Binding a CheY-like chemotaxis protein with a helical minibinder

How can a small protein cover a hydrophobic patch that is ringed by charges of both signs? That is the problem posed by this site on a CheY-like chemotaxis protein from Salinibacter, where nonpolar side chains lie among glutamates, lysines and arginines.

The target sequence is: MSSENRPTVLFVDDNQEARFLLEKMLEGTCEVVSAGSAEEALEVLSKRFGGEPPDLFLLDIRLPGSRSGAELLHLLQDFGLAEEVPAVALTTYAGPGDREGLLEEGFDEYVSKPFSREELIGALRRALRPADACRAGLQ

The starting minibinder, 81 residues long, is: SKSLSKEEQEEFLKRIYKFAKKKGVDITEEYKEILKNIRKGNFDKAKEILKKLVEKYGEGTLVDLLRTLVIAIEEYMAEQQ

Here is the predicted structure of the unmutated complex.
């Protein structure tokens, strides 16, 4: 079905309702593959992508379990799985120091909760590589 | 850009309600009233009830979901103008 070559987003967030909403917001724009934990995200990367990265990581900073979203990003960077893949943080914190901290962790953009579709799309447009943004219809 | 349809708003509301129940928060009467108003197109009333829930519970995942639904309704209303 998705022969349109839409960019693929790996979305990691432990809340099922948040995953439902994001999939609906991006329907027709990006192909969303979601995971409920850092551990599941690693499984999805291995099985679903076959070692090929998605076109963008969208990581909730506050994840339950052994690793936060920032720690997951660092792990992906350490294994060379995040090279040239933009990363967007999804967070409940949006103070001035929070943005700078997220950028220092390696995130290219962030979206604070709660967010509108317009805010989400804007962040994706700014983070995606130009070719991928074009495939999503964002440029 | 396409906002969430009324049907998608209703489904998201239903999911919020189920999430609240799992956390021991009973919003059954508010859920029924919000749903009724979304179905009737009374979006200002639906938002009013949602915002009262946001004020009541203050912060947390439930509040984040409720506030996100308010924003989704506002986006839908803006597209109807």
């Amino acid at each position: 079905m998705s022969s349109e070559n839409r960019p693929t987003v790996l979305f990691v967030d432990d809340n099922q309702e948040a995953r439902f909403l994001l999939e609906k917001m991006l329907e027709g724009t990006c192909e969303v593959v979601s995971a409920g934990s850092a551990e599941e995200a690693l499984e999805v990367l291995s099985k679903r992508f076959g070692g090929e990265p998605p076109d963008l990581f969208l990581l909730d900073i506050r994840l339950p379990g052994s690793r936060s979203g920032a720690e997951l990003l660092h792990l992906l960077q350490d294994f060379g799985l995040a090279e040239e893949v933009p990363a967007v943080a999804l967070t409940t914190y949006a103070g001035p120091g929070d943005r700078e901290g997220l950028l220092e962790e390696g995130f290219d953009e962030y979206v604070s909760k709660p967010f509108s579709r317009e805010e989400l799309i804007g962040a994706l447009r700014r983070a995606l590589r130009p070719a991928d943004a074009c495939r999503a219809g964002l440029q | 850009s396409k906002s969430l349809s009324k049907e998608e708003q209703e489904e998201f509301l239903k999911r919020i309600y189920k999430f609240a129940k799992k956390k021991g928060v009973d919003i059954t009467e508010e859920y029924k009233e919000i749903l009724k108003n979304i179905r009737k197109g009374n979006f200002d009333k639906a938002k009013e009830i949602l915002k009262k829930l946001v004020e009541k519970y203050g912060e947390g995942t439930l509040v984040d979901l409720l506030r996100t639904l308010v924003i989704a309704i506002e986006e839908y209303m803006a597209e109807q103008q």

All structures and effects on binding described here come from computational prediction, and none has been measured in a laboratory.

At the start, binder helix 1 lies against the target helix bearing Glu17, Phe20 and Leu21. Binder helix 4 touches the same helix and extends along the target loop from Lys113 to Ser116. Each round alters the template, meaning the best design so far, and is judged against it. Substitutions are always in the binder.

Q: Arg15 in binder helix 1 rests against target Glu17 and Phe20. What does R15V do in round 1?

A: It gives a predicted loss, and the variant cannot be placed on the target with confidence. Arginine probably suits this spot because it offers a long chain to the aromatic ring and a positive charge near the glutamate. Valine offers neither.

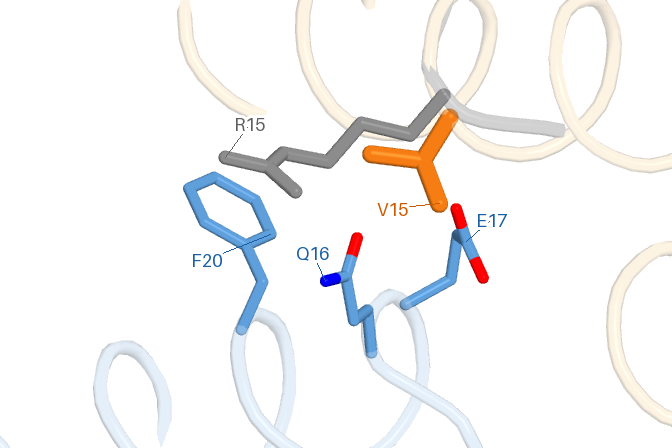
R15V, overlaid on the template's pose near target Gln16, Glu17 and Phe20, with the old side chain gray, the new one orange and target residues blue. Throughout, dashed lines are the polar contacts of just the one model drawn; a bond that most other predictions lack is treated as absent in the text.

Q: Round 2 tries I71V in helix 4, where the isoleucine contacts target Pro114, Phe115 and Ser116. Does removing a methyl group matter?

A: The modelled interface improves, and I71V enters the template. Valine touches the same loop residues, while binder Leu65 gains contact with target Ala18. The smaller side chain may let helix 4 settle more snugly.

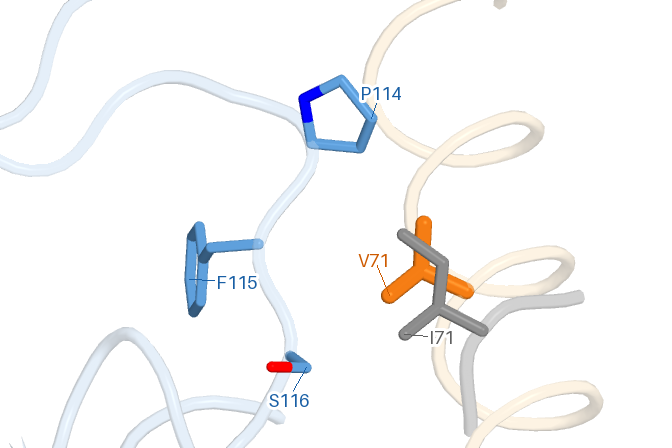
I71V beside target Pro114, Phe115 and Ser116.

Q: Binder Asp64, in helix 4, lies against target Lys113. How does D64T fare in round 3?

A: The variant is expected to be a weaker binder, and no reliable arrangement of the complex emerges. A likely cause is the removal of a negative charge beside the lysine. The template keeps Asp64.

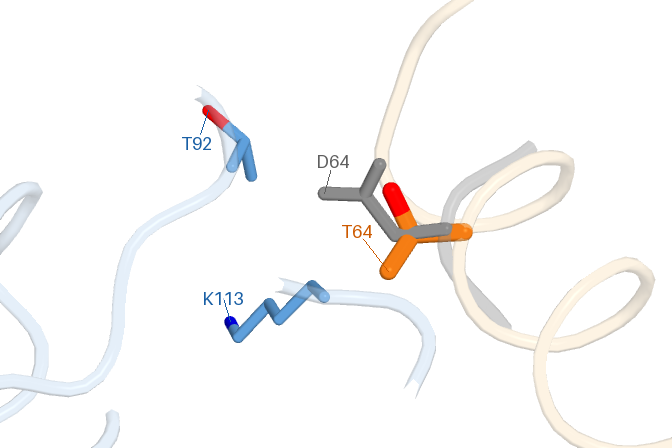
D64T with target Thr92 and Lys113.

Q: Round 4 combines E11W/T61N/L65F. In helix 1, Glu11 touches target Phe20. In helix 4, Thr61 touches target Asn15, and Leu65 meets target Asn15, Glu17 and Ala18. What is the joint effect?

A: A large predicted loss, with the binding geometry left uncertain. The new aromatic side chains may crowd the interface, but the result cannot be assigned to any one substitution.

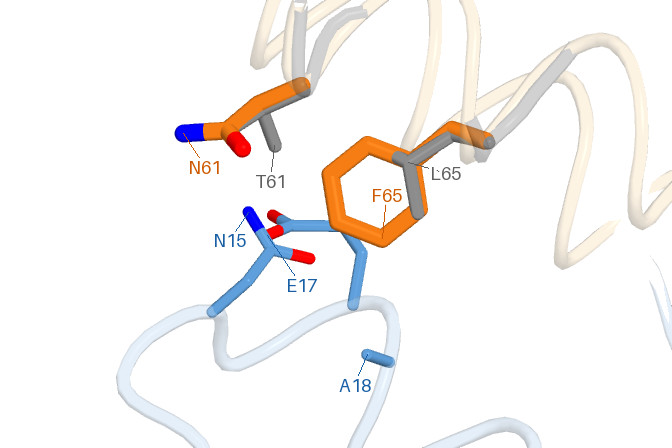
L65F and T61N, superimposed on the template's pose, with target Asn15, Glu17 and Ala18.

Q: Glu75 in binder helix 4 contacts target Ser116 and Arg117 and hydrogen-bonds to the backbone of Arg117 and Glu118. It also sits near the like charge of target Glu118. What follows from E75Y in round 5?

A: The substitution is strongly disfavored by the calculation, which finds no dependable placement. A carboxylate is well suited to accepting hydrogen bonds from backbone NH groups where a helix begins, as one does here in the target. Losing that fit probably outweighs any relief from repulsion.

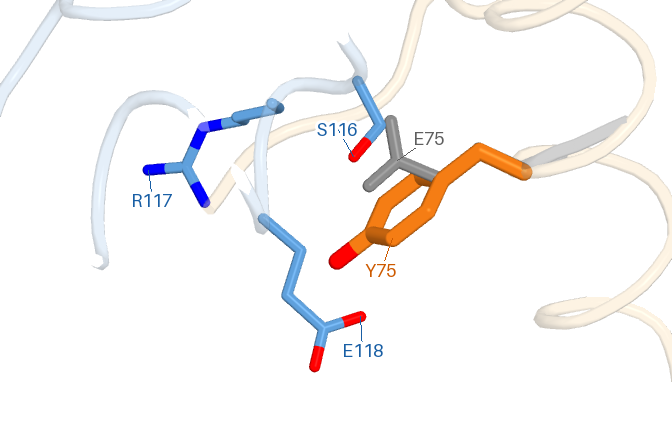
E75Y, laid over the template's pose, with target Ser116, Arg117 and Glu118.

Q: Round 6 replaces the same backbone-binding glutamate with a smaller, aliphatic residue in place of a ring. How does E75L compare with the template?

A: It too is predicted to be strongly deleterious, and the complex is again poorly defined. Similar results for leucine and tyrosine suggest that the missing carboxylate matters more than the shape of its replacement.

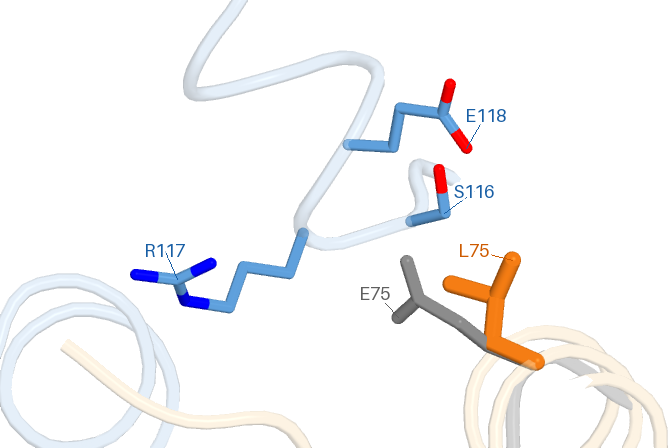
E75L on the template's pose, next to target Ser116, Arg117 and Glu118.

Q: Binder Leu65 in helix 4 nestles against target Asn15, Glu17 and Ala18. What happens when round 7 swaps it for its isomer with L65I?

A: The variant is expected to be a much weaker binder, and its position on the target is uncertain. Size and hydrophobicity hardly change, so shape is the likely issue. Isoleucine branches next to the backbone and may fit poorly where leucine branches farther out.

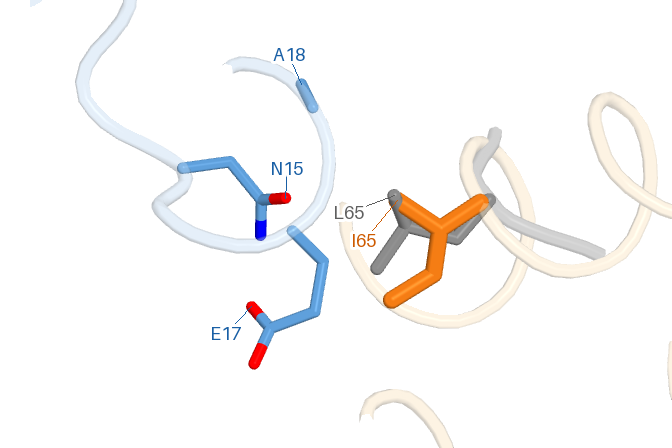
L65I facing target Asn15, Glu17 and Ala18.

Q: Glu8 in binder helix 1 lies near another acid, target Glu27. What does shortening it with E8D do in round 8?

A: It produces a large predicted gain, and E8D joins I71V in the template. Asp8 lies against target Lys24 and forms a salt bridge with it, although binder Leu65 loses contact with target Ala18. The shorter chain appears to trade a repulsion for an attraction without altering the binder's charge.

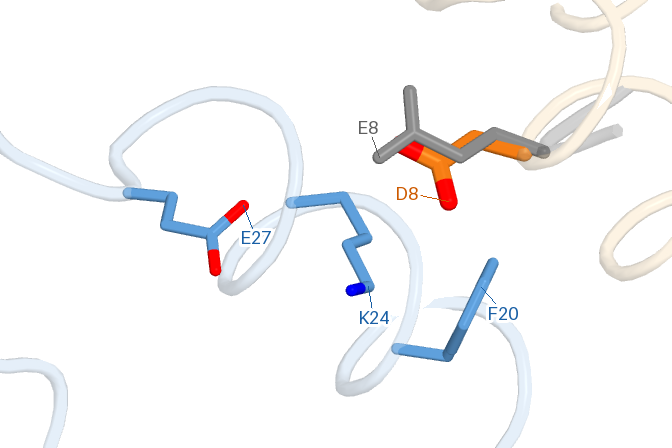
E8D among target Phe20, Lys24 and Glu27.

Q: Round 9 returns to binder Arg15, still against target Glu17 and Phe20. How is R15I received?

A: It is strongly disfavored by the calculation, and no trustworthy pose results. Like valine, isoleucine is branched and uncharged, which supports the inference that hydrophobicity cannot replace arginine's reach or charge.

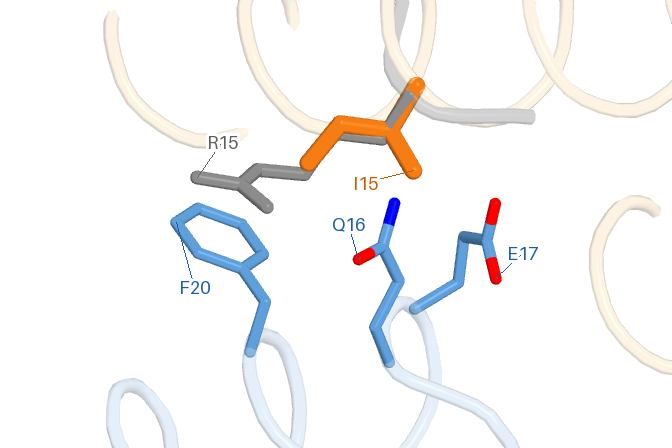
R15I with target Gln16, Glu17 and Phe20.

Q: Glu11 in binder helix 1 leans on target Phe20. What comes of putting a ring there with E11Y in round 10?

A: The predicted loss is large, and the binder has no well-defined position. The glutamate's contacts do not explain why, but a nearby phenylalanine evidently does not guarantee useful aromatic stacking.

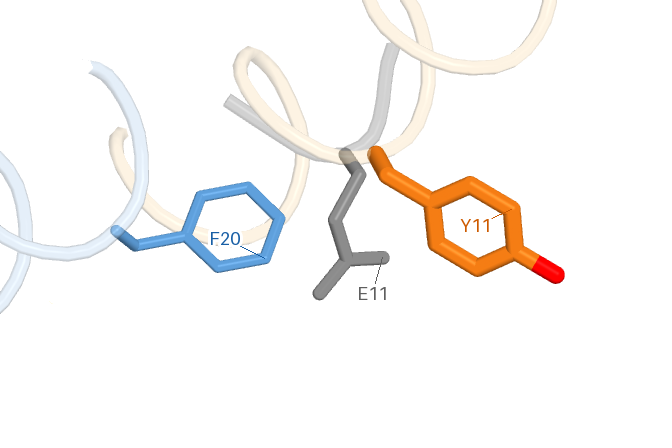
E11Y next to target Phe20.

Q: Round 11 makes D8Q/R15N/L65I. Binder Asp8 pairs with target Lys24, Arg15 touches target Glu17 and Phe20, and Leu65 touches target Glu17. How does the combination do?

A: It is predicted to be strongly deleterious, with no convincing placement. It removes the charges at positions 8 and 15 and repeats L65I, already disfavored alone. Each may contribute, but their shares cannot be separated.

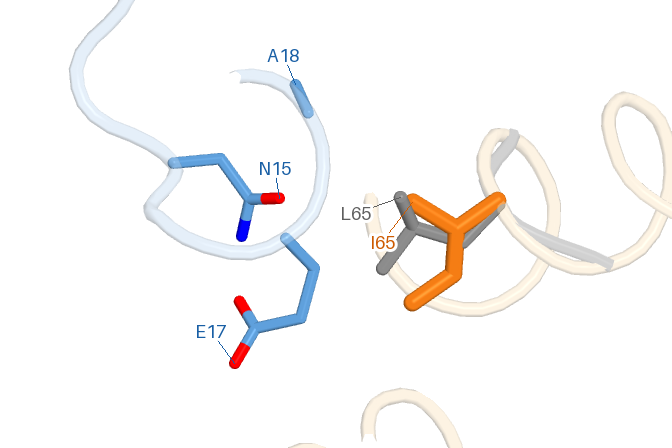
L65I from this variant, overlaid on the template's pose, with target Asn15, Glu17 and Ala18.

Q: In round 12, D8N turns the binder aspartate that bridges to target Lys24 into an amide of similar size. What is the result?

A: The modelled interface deteriorates sharply. Asn8 still touches Lys24, and binder Leu65 regains target Ala18, but the salt bridge is gone. In this template, the aspartate's value seems to lie in its charge, and it stays.

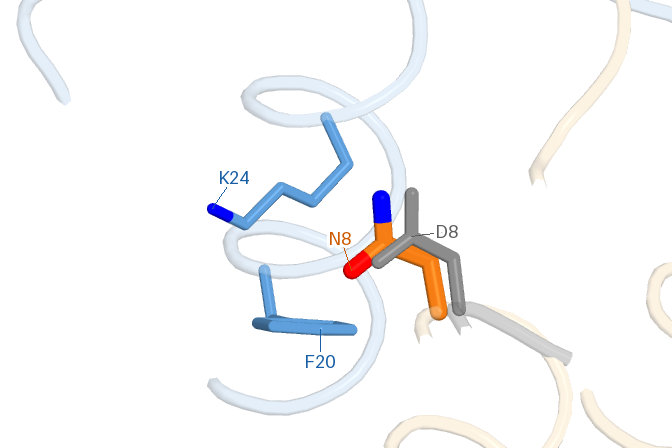
D8N near target Phe20 and Lys24.

Q: Lys2, in the loop at the binder's N-terminus, hydrogen-bonds through its backbone to target Arg117. What does K2N change in round 13?

A: It is predicted to be neutral and is not carried forward. Asn2 only grazes target Arg117 and Glu118, and binder Thr61 loses its packing against target Asn15. Neither of the original contacts appears to contribute much.

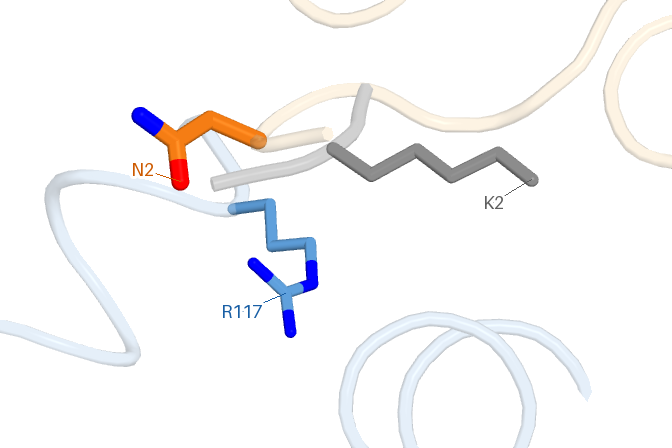
K2N beside target Arg117.

Q: Round 14 introduces D8A/D64E/T68N. Asp8 in helix 1 makes the salt bridge to target Lys24, while in helix 4 Asp64 touches target Lys113 and Thr68 touches target Leu21. Where does the balance fall?

A: The set is predicted to be beneficial, and all three substitutions enter the template. Ala8 gives up the salt bridge and merely brushes target Phe20, while binder Leu4 now lies against Lys24. Glu64 forms salt bridges with target Arg62 and Lys113. Asn68 contacts target Leu21, Pro114 and Phe115 and hydrogen-bonds to the Phe115 backbone. The longer acid and the new amide plausibly more than repay the lost bridge, although no variant tests these substitutions separately.

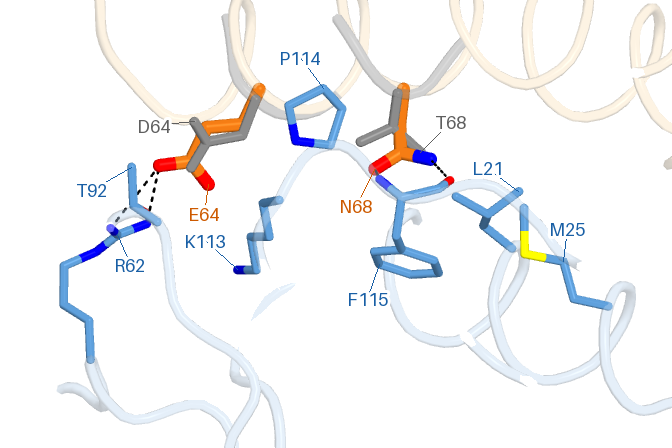
T68N and D64E with target Leu21, Arg62, Lys113, Pro114 and Phe115.

Q: Round 15 tests I16H/E64G/L65K. Ile16 in helix 1 is at the edge of contact with target Glu17, Glu64 pairs with target Arg62 and Lys113, and Leu65 sits on target Glu17 and Ala18. What should be expected?

A: A much weaker binder is predicted, with no secure docking arrangement. Glycine cannot make those salt bridges and tends to destabilize helices, while lysine puts a charge where leucine was packed. Either could be responsible, and the histidine's role is unresolved.

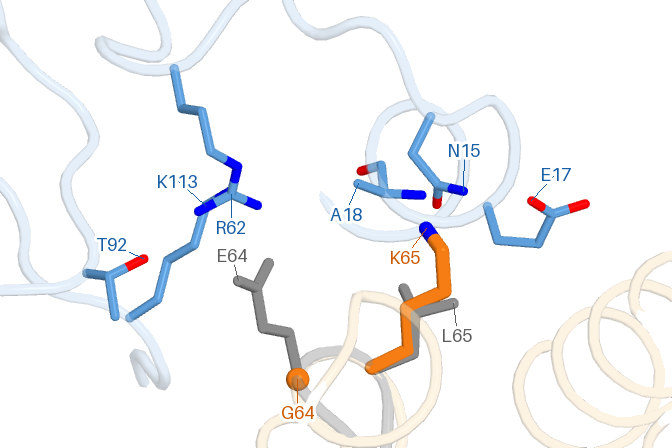
L65K and E64G, superimposed on the template's pose, with target Glu17, Ala18, Arg62 and Lys113.

Q: Round 16 makes F12I/I16H/T61Y. Phe12 in helix 1 spans target Glu17, Phe20 and Leu21, whereas binder Ile16 and Thr61 only skim target Glu17 and Asn15, respectively. How does the interface respond?

A: The modelled interface deteriorates greatly. Ile12 reaches only Phe20, His16 remains marginal at Glu17, and Tyr61 settles against Asn15. Binder Val71 also loses target Phe115. Removal of the broad phenylalanine ring is a plausible cause, though the other substitutions may share the blame.

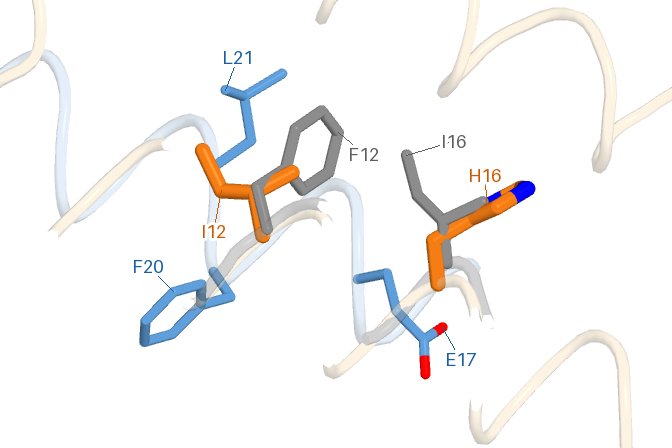
F12I and I16H opposite target Glu17, Phe20 and Leu21.

The best design overall is the template from round 14. It differs from the start by E8A/D64E/T68N/I71V and is expected to be a much stronger binder.

Its sequence is: SKSLSKEAQEEFLKRIYKFAKKKGVDITEEYKEILKNIRKGNFDKAKEILKKLVEKYGEGTLVELLRNLVVAIEEYMAEQQ

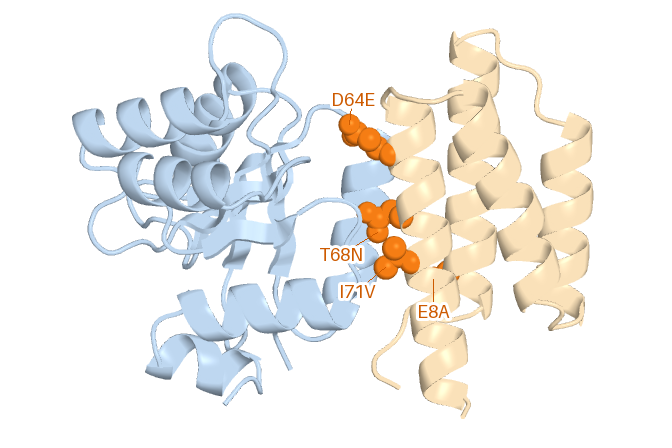
The whole final complex, with the target pale blue, the binder pale orange and the side chains that differ from the start as orange spheres.

On binder helix 1, the predictions favor a broad nonpolar side chain, Phe12, over target Phe20 and Leu21, flanked by Glu11 and the long, positive Arg15. At position 8, aspartate paired with target Lys24 is preferred to glutamate or asparagine, although alanine serves when accompanied by Glu64 and Asn68.

On binder helix 4, they favor an acid at 64 that reaches target Arg62 and Lys113, together with an amide at 68 that bonds to the loop backbone, a pairing seen only in combination. They also favor leucine at 65, a compact valine at 71 against the target loop, and a carboxylate at 75 for the backbone of target Arg117 and Glu118.

The calculations argue against aromatic residues at binder position 11, branched hydrophobic residues at 15, isoleucine at 65, and removal of the acid at 64 or 75. In these models the target prefers a closely fitted nonpolar center with well-placed polar groups around it, and making that rim more hydrophobic is disfavored.